The starting design is a 112-residue nanobody modelled against dihydrolipoamide dehydrogenase from Flavobacteriia, or possibly one domain of it.

Target sequence: MKKILLLLVIAAGFSACEGDQGPPGFDGVNIVAQSFETTVNFSAPDYSVLVPYPNNITVFPNDMTLAYILFDQVPGNNGGLVDVWRLLPQTLYTDFGEFQYNYDFTNGDATLFLDGPASTDFNNLTTADLNNQTFRIVILPAELANNPLLDVTDYEAVMNLANLNNSDIIKIEN

Starting nanobody: EVQLVESGGGLVQAGGSLRLSCVASGIDIDTRGMAWYRQPPGNERDWVATIFKYNPNYADSVKGRFTVSRDNAKNTLYLQMNSLEPEDTATYYCWDSESKIWGQGTLVTVSS

All structures and effects on binding described here are computed, and none comes from a laboratory measurement. Numbering runs sequentially along each chain, without an antibody scheme.

The binder's CDR2 lies along a target strand. Its F52 rests on target residues L70 through Q73, while its K53, N55 and N57 hydrogen-bond to the same stretch. Binder D30 and T31 in CDR1, together with Y54, meet a short target helix, T127 to D129, and its flanking loops. Binder W47, T50, W95 and S97 gather around target Q73, P75 and L81. This design is the first incumbent, and a mutant displaces the incumbent only by ranking above it.

The first mutant combines T to A at position 31, K to E at position 53 and N to Q at position 57. Set against the incumbent, it is predicted to be a far weaker binder. The original residues hydrogen-bond to target N132, L70, Q133 and D72, but the mutant cannot be placed reliably, so no single replacement can be blamed.

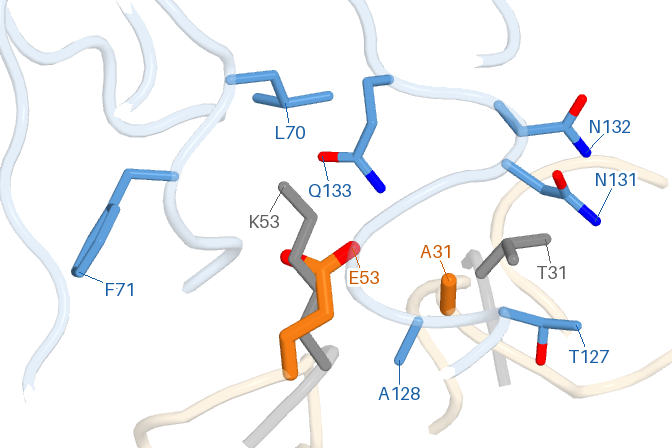
K to E at position 53 and T to A at position 31 are overlaid on the incumbent's pose, with old side chains gray, new ones orange, and target residues including L70, N132 and Q133 blue. Each close-up shows one of several predicted models, with close polar atoms joined by dashes; the discussion ignores those that don't recur across predictions.

Probably, T to W at position 31, N to W at position 55 and N to I at position 57 together leave the modelled binder holding less tightly. W31 trades target N131 and N132 for T127 and A128. W55 and I57 touch target F71 and V74, but the asparagines' hydrogen bonds vanish, as does that of binder D30. Nonpolar bulk seems a poor exchange for these bonds.

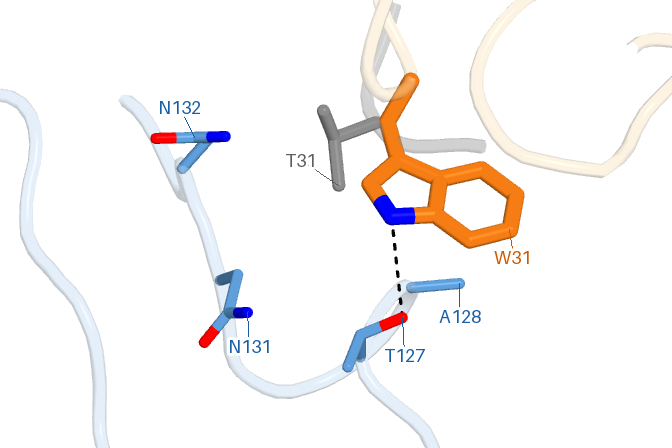
T to W at position 31 is shown with target T127, A128, N131 and N132.

The predicted effect of T to D at position 50 is neutral. Both side chains at this framework position lean on target L81. Aspartate gains no partner for its charge, which may be why it adds nothing.

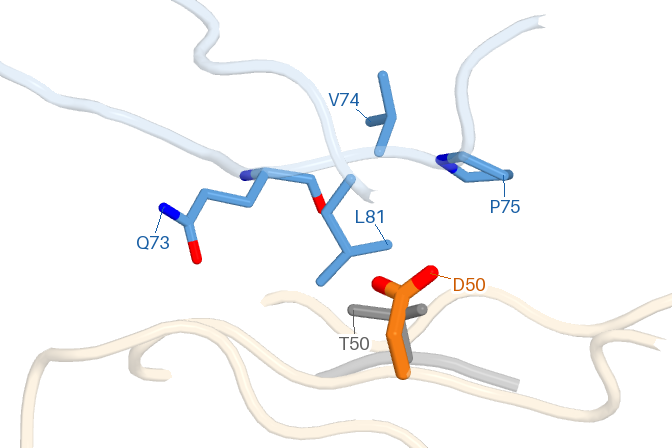
T to D at position 50 is shown with target Q73, V74, P75 and L81.

With F to H at position 52, K to Y at position 53 and N to L at position 57, the binder is expected to associate far less readily than the incumbent. No dependable pose emerges. All three original residues engage the target strand from L70 to Q73, so the replacements plausibly disrupt that shared footing.

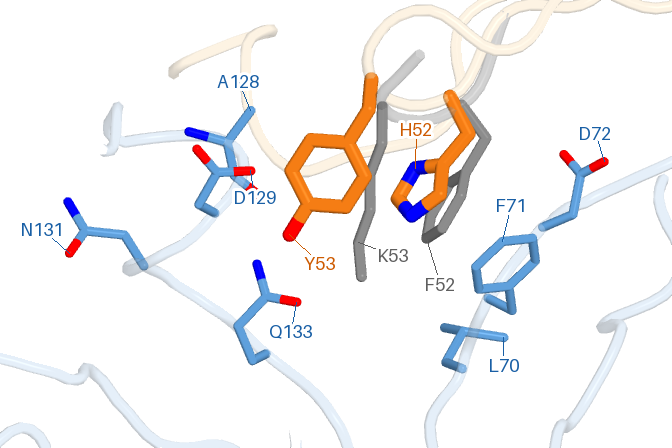
K to Y at position 53 and F to H at position 52 are overlaid on the incumbent's pose near target L70, F71, D72 and Q133.

By the model's reckoning, G to N at position 33 gives as good a binder as the incumbent. Glycine in CDR1 bonds to target Q73 through its backbone. Asparagine bonds to that residue's backbone and also reaches target L81, but binder S97 and Y54 each give up a contact. Gains and losses appear to cancel.

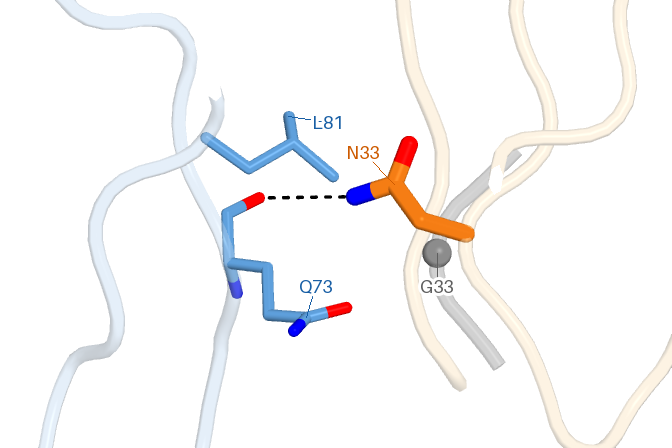
G to N at position 33 is shown with target Q73 and L81.

Changing N to H at position 55 produces equivalent predicted binding. Histidine keeps the hydrogen bond to the backbone of target F71 and the contact with D72, and adds packing against F71. Either side chain can apparently supply the polar group this strand needs.

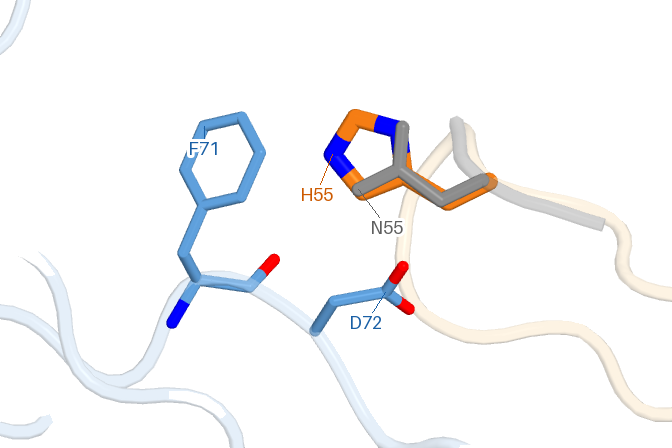
N to H at position 55 is shown with target F71 and D72.

The mutant with F to L at position 52, set against the incumbent, is computed to be a far weaker binder. Phenylalanine spans target L70 through Q73, whereas leucine yields no trustworthy pose. Both are hydrophobic, so this lone replacement suggests that the broad, flat ring is what matters.

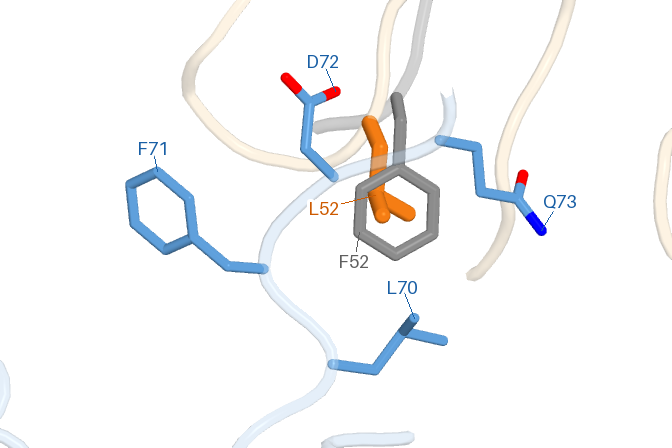
F to L at position 52 is shown with target L70 through Q73.

D to V at position 30 probably leaves the modelled binder holding just as tightly. Aspartate hydrogen-bonds to target T127, while valine only grazes T127 and A128. That bond may be worth little once the cost of stripping water from a carboxylate is paid.

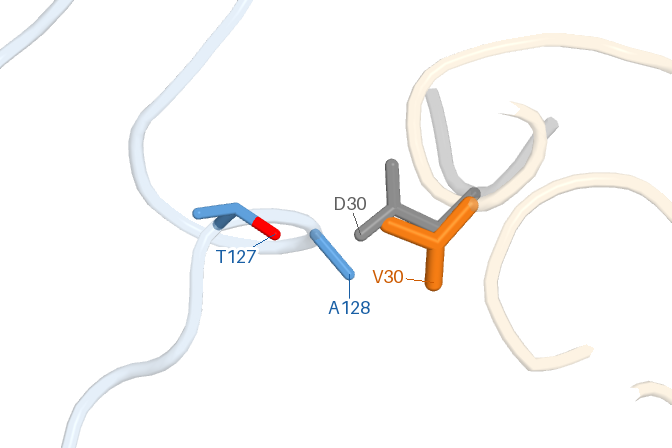
D to V at position 30 is shown with target T127 and A128.

The computed effect of S to L at position 97 is negative. This CDR3 serine hydrogen-bonds to target Q73. Leucine instead presses against target Q73 and L81, and binder W95 loses its own hold on L81. The larger side chain seems to crowd out a useful neighbour while also sacrificing a bond.

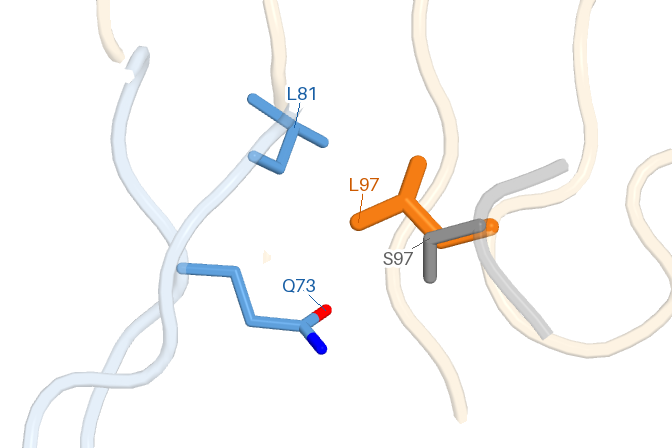
S to L at position 97 is shown with target Q73 and L81.

With D to Q at position 30, the binder is predicted to associate more readily, and this mutant becomes the incumbent. Glutamine hydrogen-bonds to target T126 as well as T127 and lies against A128, probably helped by its longer, neutral side chain. Binder D28 and T31 also gain contacts with target T127, while binder Y54 exchanges target T126 and A128 for L92.

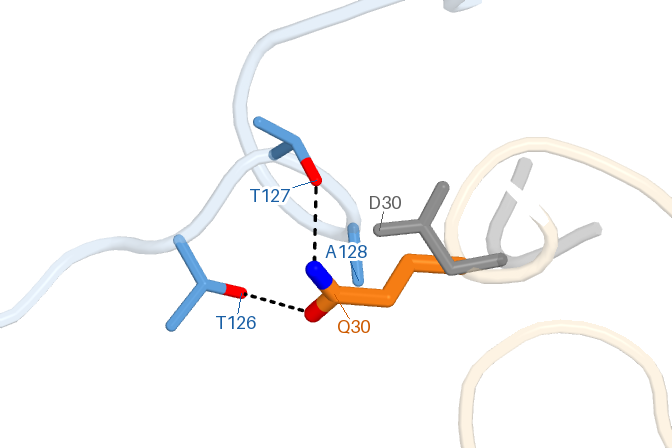
D to Q at position 30 is shown with target T126, T127 and A128.

Next come G to E at position 33, F to L at position 52 and S to T at position 97. By the model's reckoning, this is a far weaker binder than the incumbent. The original residues all border target Q73, and the mutant's placement is uncertain. Losing the F52 ring, damaging on its own earlier, could be explanation enough, though the other replacements may contribute.

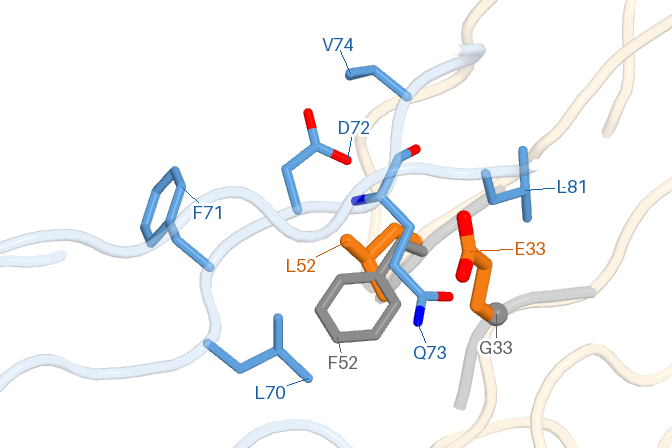
F to L at position 52 and G to E at position 33 are overlaid on the incumbent's pose near target L70 through V74 and L81.

N to H at position 57 produces tighter predicted binding and is carried forward alongside Q30. In the Q30 design, asparagine only brushes target D72 through V74. Histidine hydrogen-bonds to D72 and rests on both D72 and V74, suggesting that its ring offers polar reach and packing surface together. Elsewhere, binder T50 picks up target L81 and binder Y54 leaves target L92.

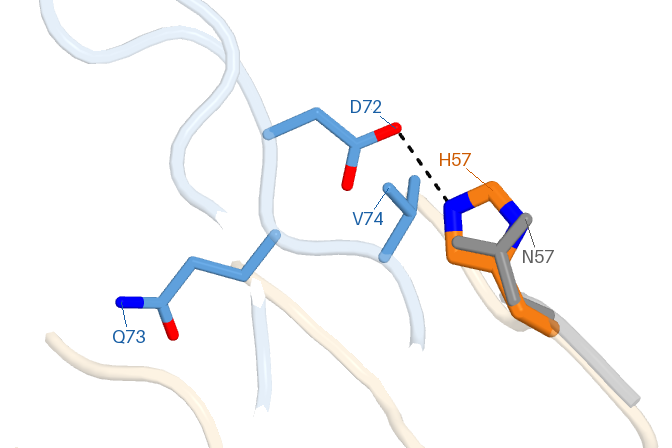
N to H at position 57 is shown with target D72, Q73 and V74.

Set against this incumbent, the mutant with I to V at position 29 is an equivalent binder in the prediction. Neither side chain at this CDR1 position keeps steady contact with the target, so removing one carbon presumably changes little.

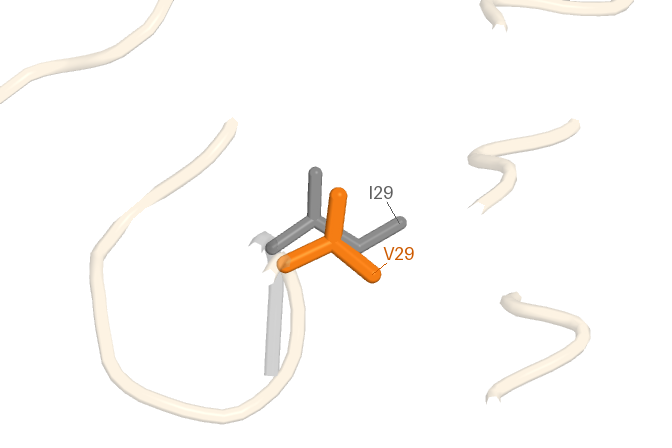
I to V at position 29 is shown with no target residue close enough to draw.

P to I at position 56 is expected to leave the binder holding about as tightly. Neither residue at this CDR2 site consistently meets the target. Binder D28 and Q30 lose their hydrogen bonds to target T127, and Q30 its contact with target A128, which suggests these are dispensable here.

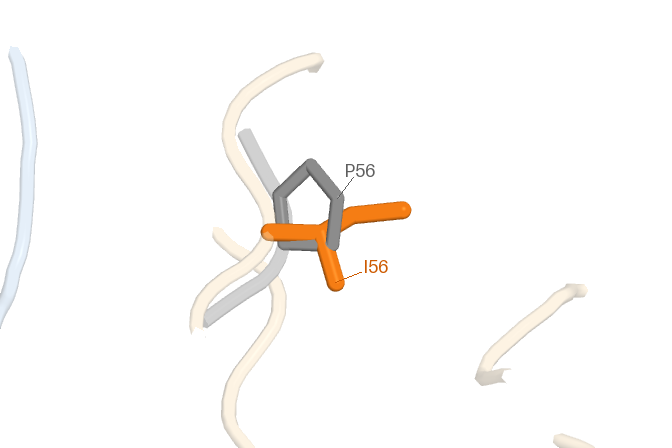
P to I at position 56 is shown with no target residue in drawing range.

The predicted effect of combining M to L at position 34, Y to R at position 54 and P to I at position 56 is positive, and all three enter the incumbent. Beforehand, Y54 hydrogen-bonds to target T126 and D129 and lies on A128 and D129. Arginine forms a salt bridge with target D129 and rests against T94. Binder K53 gains contacts with target L70 and Q133, and binder W95 with target G80, while several CDR1 contacts with target T127 lapse. Pairing opposite charges is an attractive explanation, since L34 and I56 make no steady target contact, but no mutant isolates the arginine.

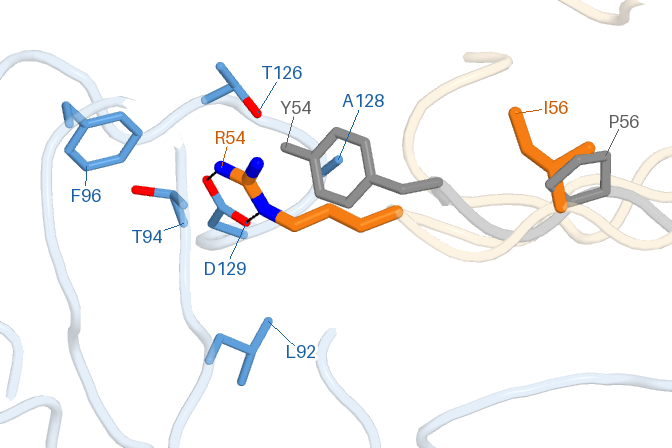
Y to R at position 54 and P to I at position 56 are shown with target residues including T94, T126, A128 and D129.

With H to Y at position 57, the binder is computed to associate far less readily than the incumbent. Tyrosine keeps the hydrogen bond to target D72 and the packing against D72 and V74. Binder K53 loses its packing against target Q133, while binder T31 and N55 gain contacts. These shifts do not explain so large a drop.

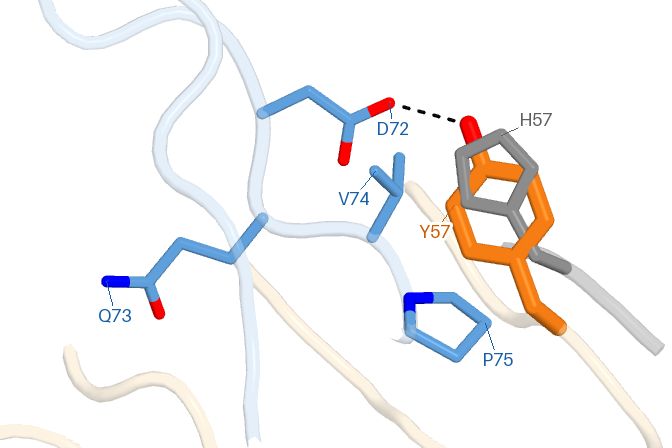
H to Y at position 57 is shown with target D72 through P75.

By the model's reckoning, K to Q at position 100 matches the incumbent, so lysine stays. Neither residue at this CDR3 site engages the target steadily, and the charge appears unimportant to the interface.

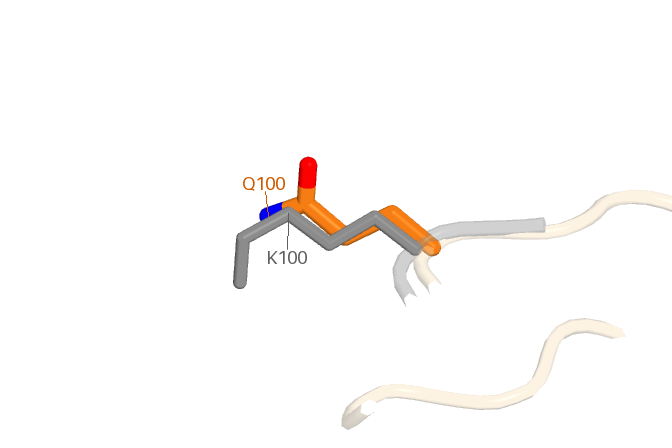
K to Q at position 100 is shown with no target residue near enough to draw.

The best design overall carries D to Q at position 30, M to L at position 34, Y to R at position 54, P to I at position 56 and N to H at position 57. It is predicted to bind far better than the start, and its interface is modelled with confidence.

Final nanobody: EVQLVESGGGLVQAGGSLRLSCVASGIDIQTRGLAWYRQPPGNERDWVATIFKRNIHYADSVKGRFTVSRDNAKNTLYLQMNSLEPEDTATYYCWDSESKIWGQGTLVTVSS

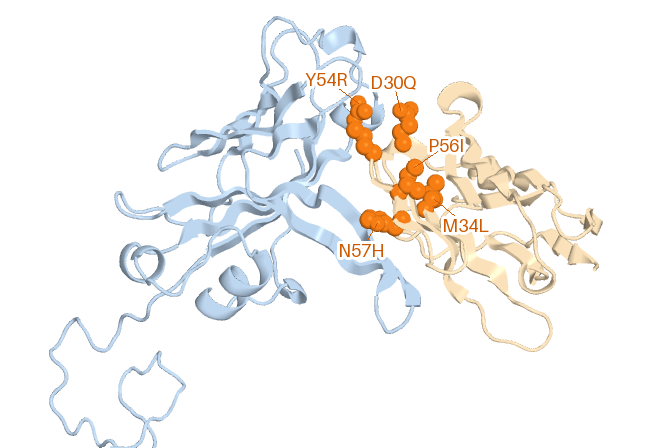
The final complex shows the target in pale blue and the binder in pale orange, with side chains that differ from the start as orange spheres.

The predictions favor a binder whose CDR2 grips the target strand from L70 to V74. That means phenylalanine at binder position 52, a hydrogen-bonding asparagine or histidine at 55, and histidine at 57 facing target D72. Binder K53 and T31 also sit in the interface, though neither was changed alone. Toward the target helix, the predictions favor glutamine at 30 and, less certainly, a positive arginine at 54 opposite target D129. A small polar serine at 97 serves target Q73 and seems to leave room for binder W95 on target L81, while binder W47 covers target P75. The replacements to avoid are leucine at 52 or 97, tyrosine at 57, and combinations that alter several hydrogen-bonding side chains at once.